# Reshaping a nanobody against a DUF2383 protein

The target is a DUF2383 domain-containing protein from unclassified Thermoplasmatales, possibly a single domain of it. Its site is a helical surface where hydrophobic side chains lie among polar and charged ones.

Target sequence: MTTLDNSIVFKHVLDALIDISSRKTTLGHAVSTMNHIIKQLEDKYDFLKHVEVNDTRFIEQDESVSVMRDLNNIKSNRLGDALYDIIRTMNIALGKDAGYFFIKELKNNLQDNYITSFEDMGLDLGLMQLEHEIKELTKKIQK

Starting nanobody: QVQLQESGGGLVQPGGSLRLSCAASGTDRLLILMGWYRQAPGKERELVASIILAFLAKYAESVEGRFTISRDNVKNTLYLQMNSLKPEDTAMYYCRDEETESWGQGTQVTVSS

The two are predicted to dock like this:
């Protein structure tokens, strides 16, 4: 039974977010937005200073996100909290371009590859999508 | 339980400036999308500006170029810088956390000669 490094899981979630967001907007917009989010969240999660997001059109890299192995020293629940905030912020920042099922699309993109890691992080993408749906229903009822 | 408290309103002459503040407390949760609204007497409450964290702002057309929304994530405080004020900007100004739909109590802005 093989355990994945948390830094790898973190990187792959951000890569998936960039991939989905770039198809809904552009790669440049997705990378720029993610960089602003990461920078804004460094005040709460200082380990985000060890995350780089690059536009692959201008560098020799297959993937936009680089994460230092130092994230393996961060508690899983802290990494999960950061991912929760990053996912929410990206969804909100894309606005209508994200679509109603943005978080479900992220979950589908990642498939079942990280179930144990997500449990350790306290990250439940299905629940996050459901929470979004309940909020949208509540807004309609209150109107 | 998010608690929002506005301040910085007052009486100002046309062409003047004011800076509103909104302090958020009562939560450890990151407030991602916040906004300023206003309500003039006899009118419905309307969105003036909104911001995601401290970087992505949107404005009502009537205030664009004159008002600037900003946010200090460390102090957990939202700001509205209002320049070139006009009598039609007279209203009670409210801040709102969009995710919890929480409102402050409001601060009055009056633009009069």
């Amino acid at each position: 039974m093989t355990t994945l490094d948390n830094s790898i899981v973190f990187k792959h979630v951000l890569d998936a977010l960039i991939d989905i967001s770039s198809r809904k907007t552009t790669l440049g917009h997705a990378v720029s937005t993610m960089n602003h989010i990461i920078k804004q969240l460094e005040d709460k999660y200082d380990f985000l200073k060890h995350v780089e997001v690059n536009d692959t059109r201008f560098i020799e890299q297959d993937e936009s996100v680089s994460v230092m192995r130092d994230l393996n020293n961060i508690k899983s629940n802290r990494l999960g909290d950061a991912l929760y905030d990053i996912i929410r912020t990206m969804n909100i920042a894309l606005g209508k371009d994200a679509g109603y099922f943005f978080i479900k699309e992220l979950k589908n993109n990642l498939q079942d590859n990280y179930i144990t890691s997500f449990e350790d992080m306290g990250l439940d993408l299905g629940l996050m999508q459901l929470e979004h749906e309940i909020k949208e229903l509540t807004k309609k009822i209150q109107k | 339980q998010v608690q929002l408290q506005e301040s910085g309103g007052g009486l100002v002459q046309p062409g003047g400036s004011l800076r509103l503040s909104c302090a958020a407390s009562g939560t450890d949760r990151l407030l991602i999308l916040m906004g300023w609204y206003r309500q003039a007497p006899g009118k419905e409450r309307e969105l003036v500006a909104s911001i995601i964290l401290a970087f992505l702002a949107k404005y009502a057309e009537s205030v664009e170029g004159r008002f600037t929304i900003s946010r200090d994530n460390v102090k957990n405080t939202l700001y509205l810088q209002m320049n070139s004020l006009k009598p039609e900007d007279t209203a009670m100004y409210y801040c709102r956390d969009e995710e919890t739909e929480s409102w402050g109590q409001g601060t009055q802005v009056t633009v009069s000669s």

Every structure and effect on binding described here is computed, not measured. Numbering is sequential along each chain rather than by an antibody scheme.

Initially, the binder's CDR1 lies against target Asp85, Arg88, Thr89 and Ile92, while CDR2 reaches across to target His36, Ile37, Gln40 and Leu41. In CDR3, Glu99 forms a salt bridge with target Arg88. Each mutant is built from the current lead, the best design so far, beginning with this nanobody.

## 1. L33M and I52Y

Leu33 in CDR1 touches target Ile92, and Ile52 in CDR2 touches target Ile92 and Ala93. With both mutations in place, predicted engagement is far worse than the current lead's. No reliable binding arrangement emerges, perhaps because tyrosine is too bulky here.

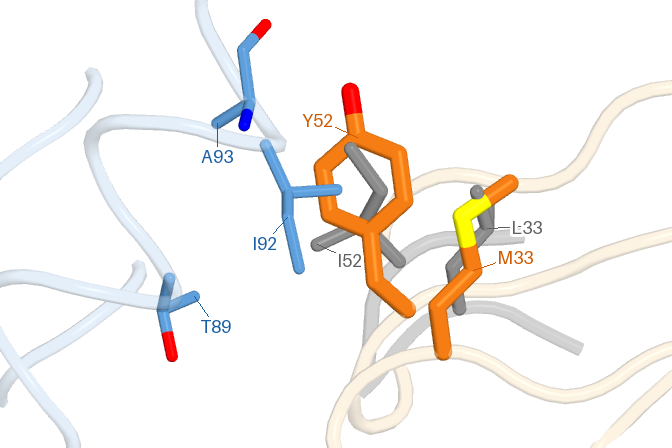
I52Y and L33M near target Thr89, Ile92 and Ala93, with old side chains gray, new ones orange and target residues blue. In every panel, a dashed line is a polar contact in that particular model; the text goes by what most predictions agree on, which may be fewer bonds.

## 2. L30R and L53N

Leu30 in CDR1 rests against target Asp85, and Leu53 in CDR2 against target Gln40, Leu41 and Thr89. Relative to the current lead, computed binding deteriorates sharply. The mutant cannot be placed with confidence. Replacing both leucines with polar residues may remove necessary packing.

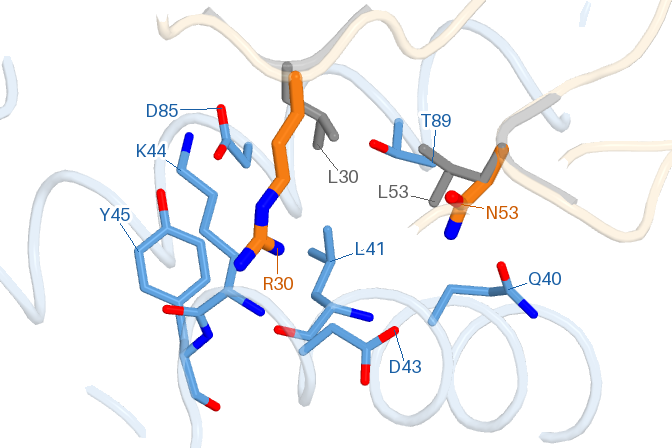
L30R and L53N overlaid on the earlier pose, near target Gln40, Leu41, Asp85 and Thr89.

## 3. A54T and L56F

In CDR2, the Ala54 backbone hydrogen-bonds to target Gln40, and Leu56 grazes target Ala93. These mutations are predicted to impair binding severely. The new contacts are uncertain, though larger side chains could crowd the loop.

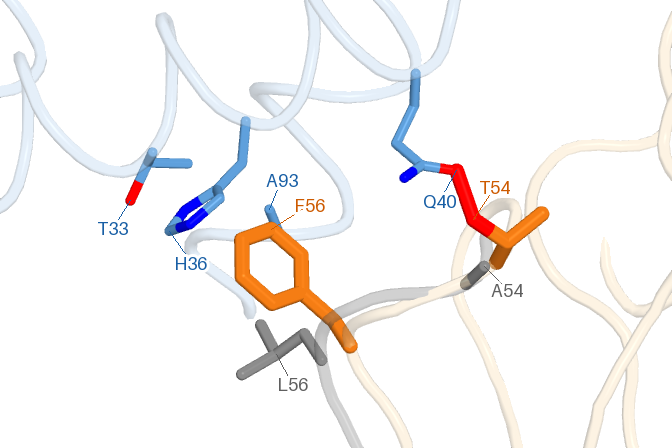
A54T and L56F near target His36, Gln40 and Ala93.

## 4. I32F and E101P

Ile32 in CDR1 nestles among target Arg88, Thr89 and Ile92, while Glu101 in CDR3 just reaches target Lys139 and Gln142. With this pair, modelled engagement is far poorer. No dependable pose results. The ring may not fit, or proline may distort CDR3.

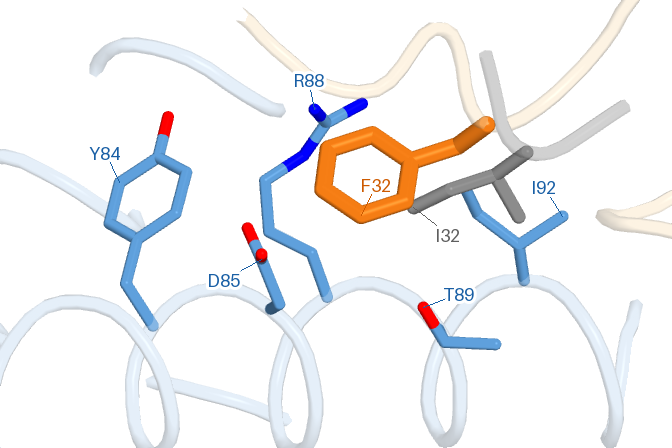
I32F near target Arg88, Thr89 and Ile92.

## 5. I52Y and L53V

Binder Ile52 meets target Ile92 and Ala93, and its neighbor Leu53 meets target Gln40, Leu41 and Thr89. Predicted binding falls far below the current lead's, and the pose is unresolved. Both Tyr52 mutants fare badly, which suggests crowding, although neither tests it alone.

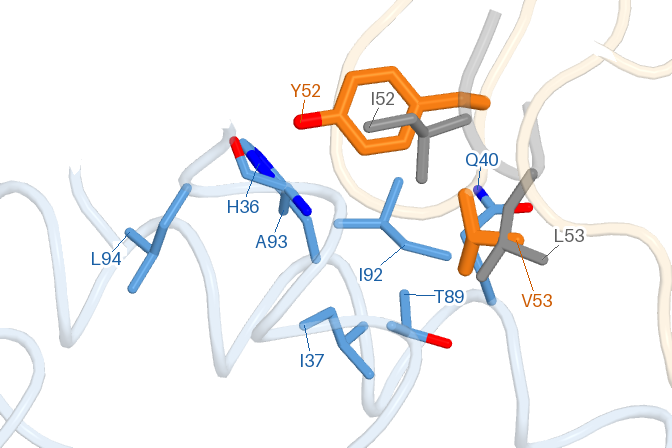
L53V and I52Y near target Gln40, Thr89, Ile92 and Ala93.

## 6. L33Y and I52V

Binder Leu33 and Ile52 share target Ile92, with Ile52 also reaching target Ala93. The pair is expected to make little difference, so the current lead stays. Both new residues still touch target Ile92, which may explain the tolerance, although binder Ile32 loses that contact and Leu30 leaves target Asp85.

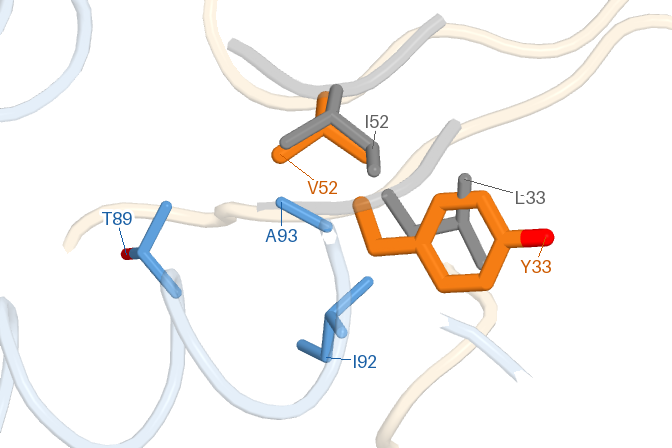
I52V and L33Y near target Thr89, Ile92 and Ala93.

## 7. I52V and A54G

Binder Ile52 lies against target Ile92 and Ala93, and the Ala54 backbone bonds to target Gln40. With both trimmed, predicted engagement is better, and this mutant becomes the current lead.

Val52 retains target Ile92, Gly54 keeps the backbone bond, and framework Asn73 gains a hydrogen bond to the backbone of target Gln40. Smaller side chains may let the loop settle closer, but neither mutation can take sole credit.

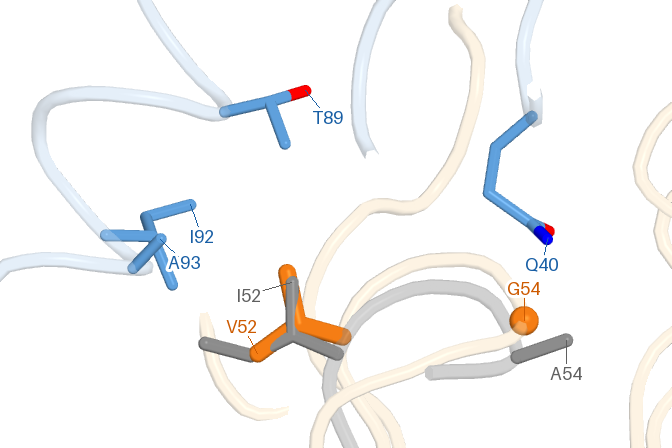
I52V and A54G near target Gln40, Ile92 and Ala93.

## 8. R29M and F55N

Arg29 in CDR1 leans on target Tyr84, and Phe55 in CDR2 covers target His36, Ile37 and Gln40. Against the current lead, computed binding deteriorates greatly. Met29 only brushes target Arg88. Asn55 hydrogen-bonds to target His36 and keeps Gln40 but loses Ile37, so a polar bond may be poor compensation for lost packing.

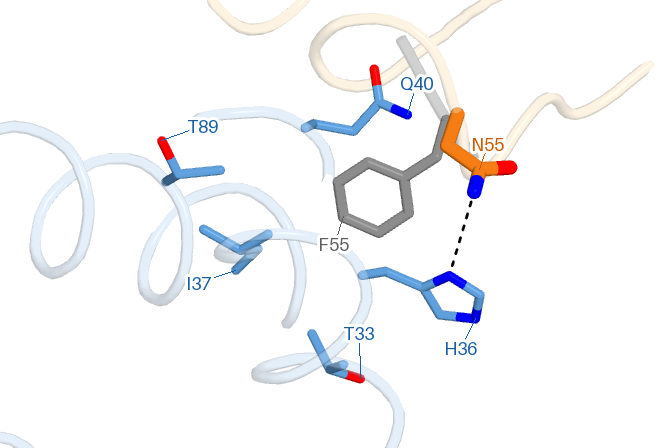
F55N near target His36, Ile37 and Gln40.

## 9. G54E and L56F

Binder Gly54 bonds through its backbone to target Gln40, and Leu56 rests on target Ala93. The mutations are predicted to weaken binding greatly. Phe56 adds contact with target Thr33 and His36, but Glu54 approaches the like-charged target Asp43. Framework Asn73 and Val74 lose hold of target Gln40 and Asp43, possibly through repulsion or crowding.

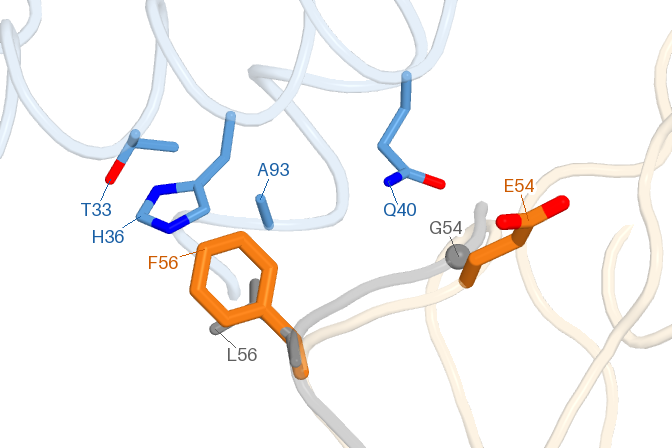
L56F and G54E near target Thr33, His36, Gln40 and Ala93.

## 10. L30F and L33I

Binder Leu30 touches target Asp85 and makes a backbone hydrogen bond to target Arg88, while Leu33 meets target Ile92. With these mutations, modelled engagement is much worse. Ile33 keeps its partner, but Phe30 moves to target Leu41 and Lys44, suggesting that the ring pulls CDR1 out of position.

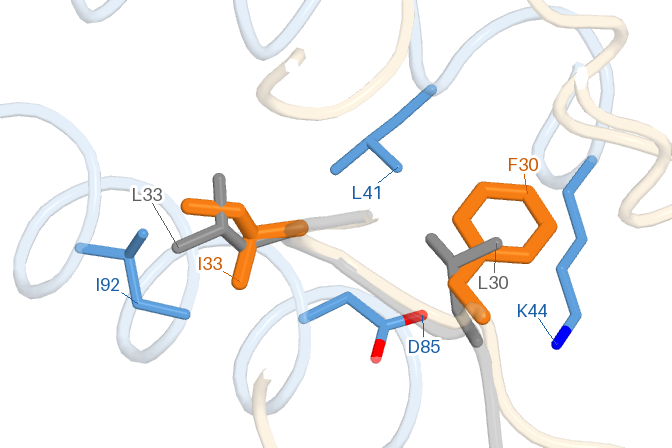
L30F and L33I near target Leu41, Lys44, Asp85 and Ile92.

## 11. L33D and E101F

Binder Leu33 contacts target Ile92, while Glu101 only skims target Lys139 and Gln142. Relative to the current lead, predicted binding improves, and both mutations are carried forward.

Asp33 still meets target Ile92, and Phe101 lies across target Lys135, Thr138, Lys139 and Gln142. Lysine's long hydrocarbon stem can support an aromatic ring, which plausibly contributes. Binder Arg96 gains a hydrogen bond to target Gln142, Ile32 reaches target Asp85, and Leu53 reaches target Ile37. Meanwhile, Gly54 and Phe55 loosen their hold on target Gln40.

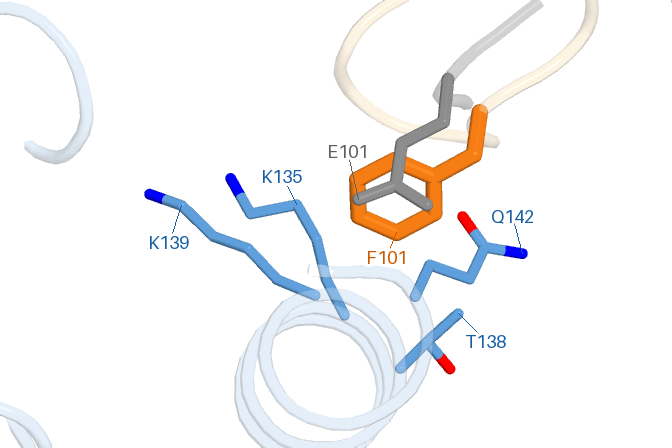
E101F near target Lys135, Thr138, Lys139 and Gln142.

## 12. R29M and I32Q

Binder Arg29 lies against target Tyr84 and, despite their like charges, Arg88. Binder Ile32 contacts target Asp85, Arg88, Thr89 and Ile92. The pair is expected to impair binding severely. No trustworthy pose emerges, perhaps because polar glutamine suits the isoleucine's niche poorly.

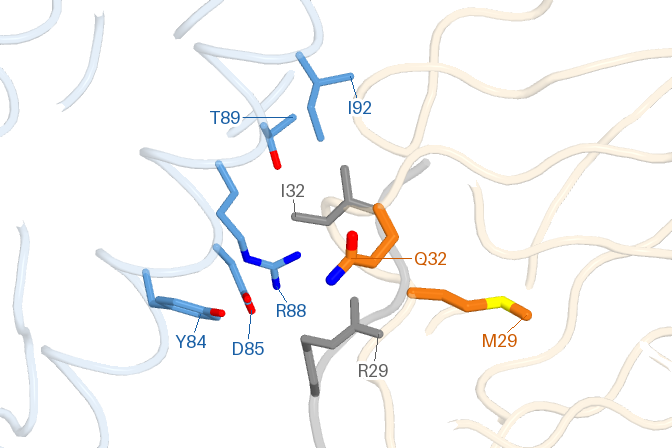
I32Q and R29M overlaid on the earlier pose, near target Tyr84, Arg88 and Ile92.

## 13. G54A and F101E

Binder Gly54 lightly touches target Gln40, and Phe101 spans target Lys135, Thr138, Lys139 and Gln142. With both starting residues restored, predicted engagement is worse. Ala54 regains the backbone bond to target Gln40, but Glu101 scarcely reaches its helix, consistent with the ring's packing being useful.

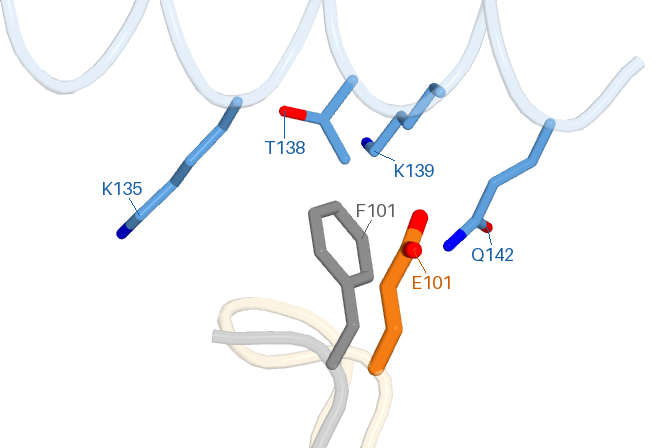
F101E near target Lys135, Thr138, Lys139 and Gln142.

## 14. A57P and F101D

Ala57 in CDR2 has no persistent target contact, while Phe101 lies along the target's Lys139 helix. Compared with the current lead, computed binding drops steeply. Asp101 only grazes target Gln142, and binder Arg96 loses its bond there. Pro57 makes no lasting contact but might strain CDR2.

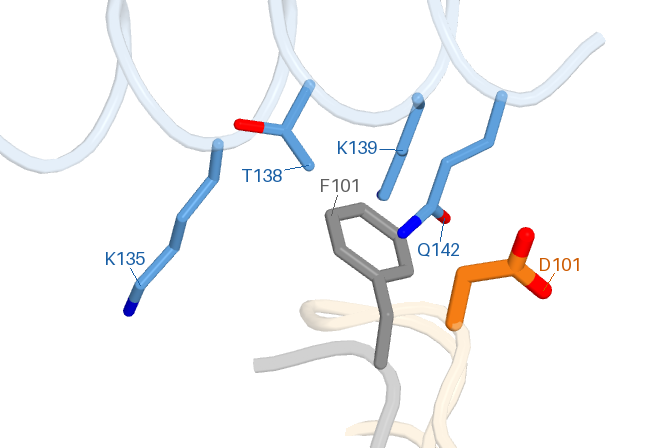
F101D near target Lys135, Thr138, Lys139 and Gln142.

## 15. L30Y and F101L

Binder Leu30 engages target Asp85 and Arg88, and Phe101 covers target Lys135, Thr138, Lys139 and Gln142. These mutations are predicted to impair binding. Tyr30 shifts to target Leu41 and Lys44, and Leu101 retains only target Thr138 and Lys139. Either the shift or the reduced coverage could be responsible.

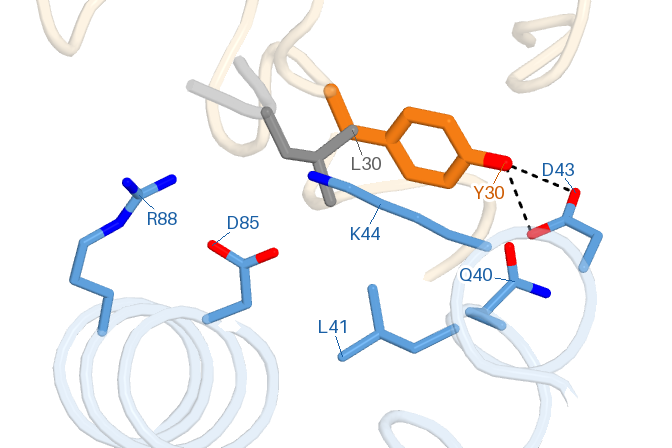
L30Y near target Leu41, Lys44, Asp85 and Arg88.

## 16. L30Y and G54T

Binder Leu30 sits by target Asp85 and Arg88, while Gly54 skims target Gln40. With this pair in place, modelled engagement is far weaker. Both new residues hydrogen-bond to target Gln40, yet Tyr30 again relocates, and binder Ile32 and Leu53 lose some packing. The new bonds apparently cannot offset the disturbed fit.

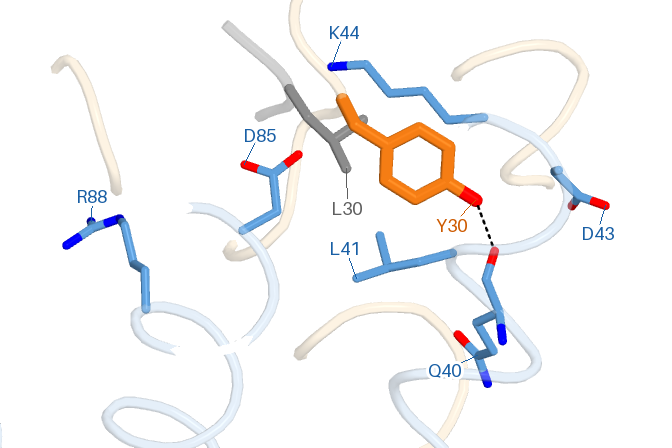
L30Y near target Gln40, Leu41, Lys44 and Asp85.

## 17. L53I and G54S

Binder Leu53 contacts target Ile37, Gln40, Leu41 and Thr89, and Gly54 just reaches target Gln40. Relative to the current lead, predicted binding deteriorates sharply. Ser54 hydrogen-bonds to target Gln40, but Ile53 loses target Ile37 and Leu41. Side-chain shape may matter here as much as hydrophobicity.

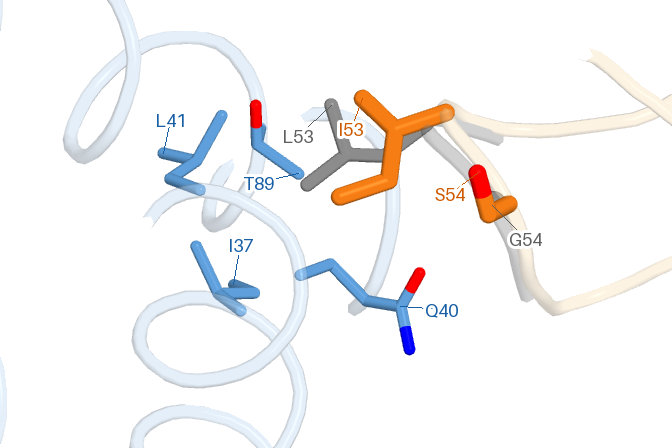
L53I and G54S near target Ile37, Gln40, Leu41 and Thr89.

## 18. D28G and A57I

Asp28 in CDR1 brushes target Lys44, and binder Ala57 has no stable partner on the target. The mutations are predicted to improve binding, making this mutant the current lead. Neither Gly28 nor Ile57 touches the target consistently, so the contacts do not explain the gain.

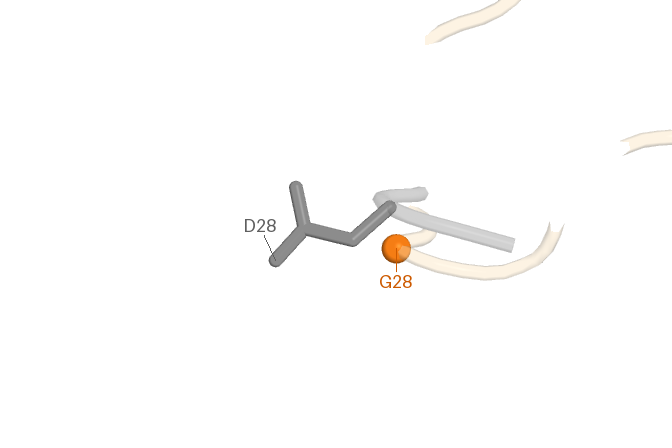
D28G, with no target residue close enough to be drawn.

## What this target wants from a binder

The best design overall carries D28G, L33D, I52V, A54G, A57I and E101F. Its predicted binding is far better than the starting nanobody's, and its interface is modelled with confidence.

Final nanobody: QVQLQESGGGLVQPGGSLRLSCAASGTGRLLIDMGWYRQAPGKERELVASIVLGFLIKYAESVEGRFTISRDNVKNTLYLQMNSLKPEDTAMYYCRDEETFSWGQGTQVTVSS

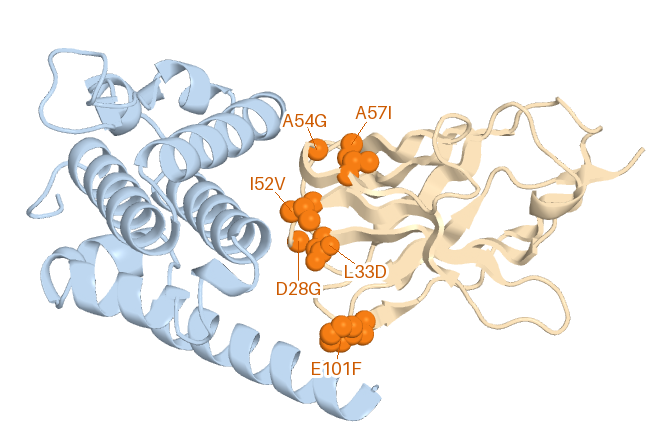
The final complex, with the target pale blue, the binder pale orange and side chains that differ from the start as orange spheres.

Because every mutant pairs two mutations, preferences at single positions remain inferences. In the center, the predictions favor aliphatic side chains: Leu30 against target Asp85, Ile32 against target Asp85, Arg88 and Thr89, and Leu53 against target Ile37, Gln40, Leu41 and Thr89. They favor compact Val52 beside target Ile92 and glycine at binder position 54, while position 33 appears more tolerant.

Aromatic rings are favored at binder position 55, over target His36 and Ile37, and at position 101, along the target helix from Lys135 to Gln142. Supporting contacts join binder Arg29 to target Tyr84, Asn73 to target Gln40, Arg96 to target Gln142 and Glu99 to target Arg88.

The predictions argue against aromatics at binder positions 30, 32 and 52, polar replacements at 32, 53 and 55, beta-branching at 53, larger residues at 54 and acids at 101. On this surface, they favor preserving close packing over adding hydrogen bonds at its expense.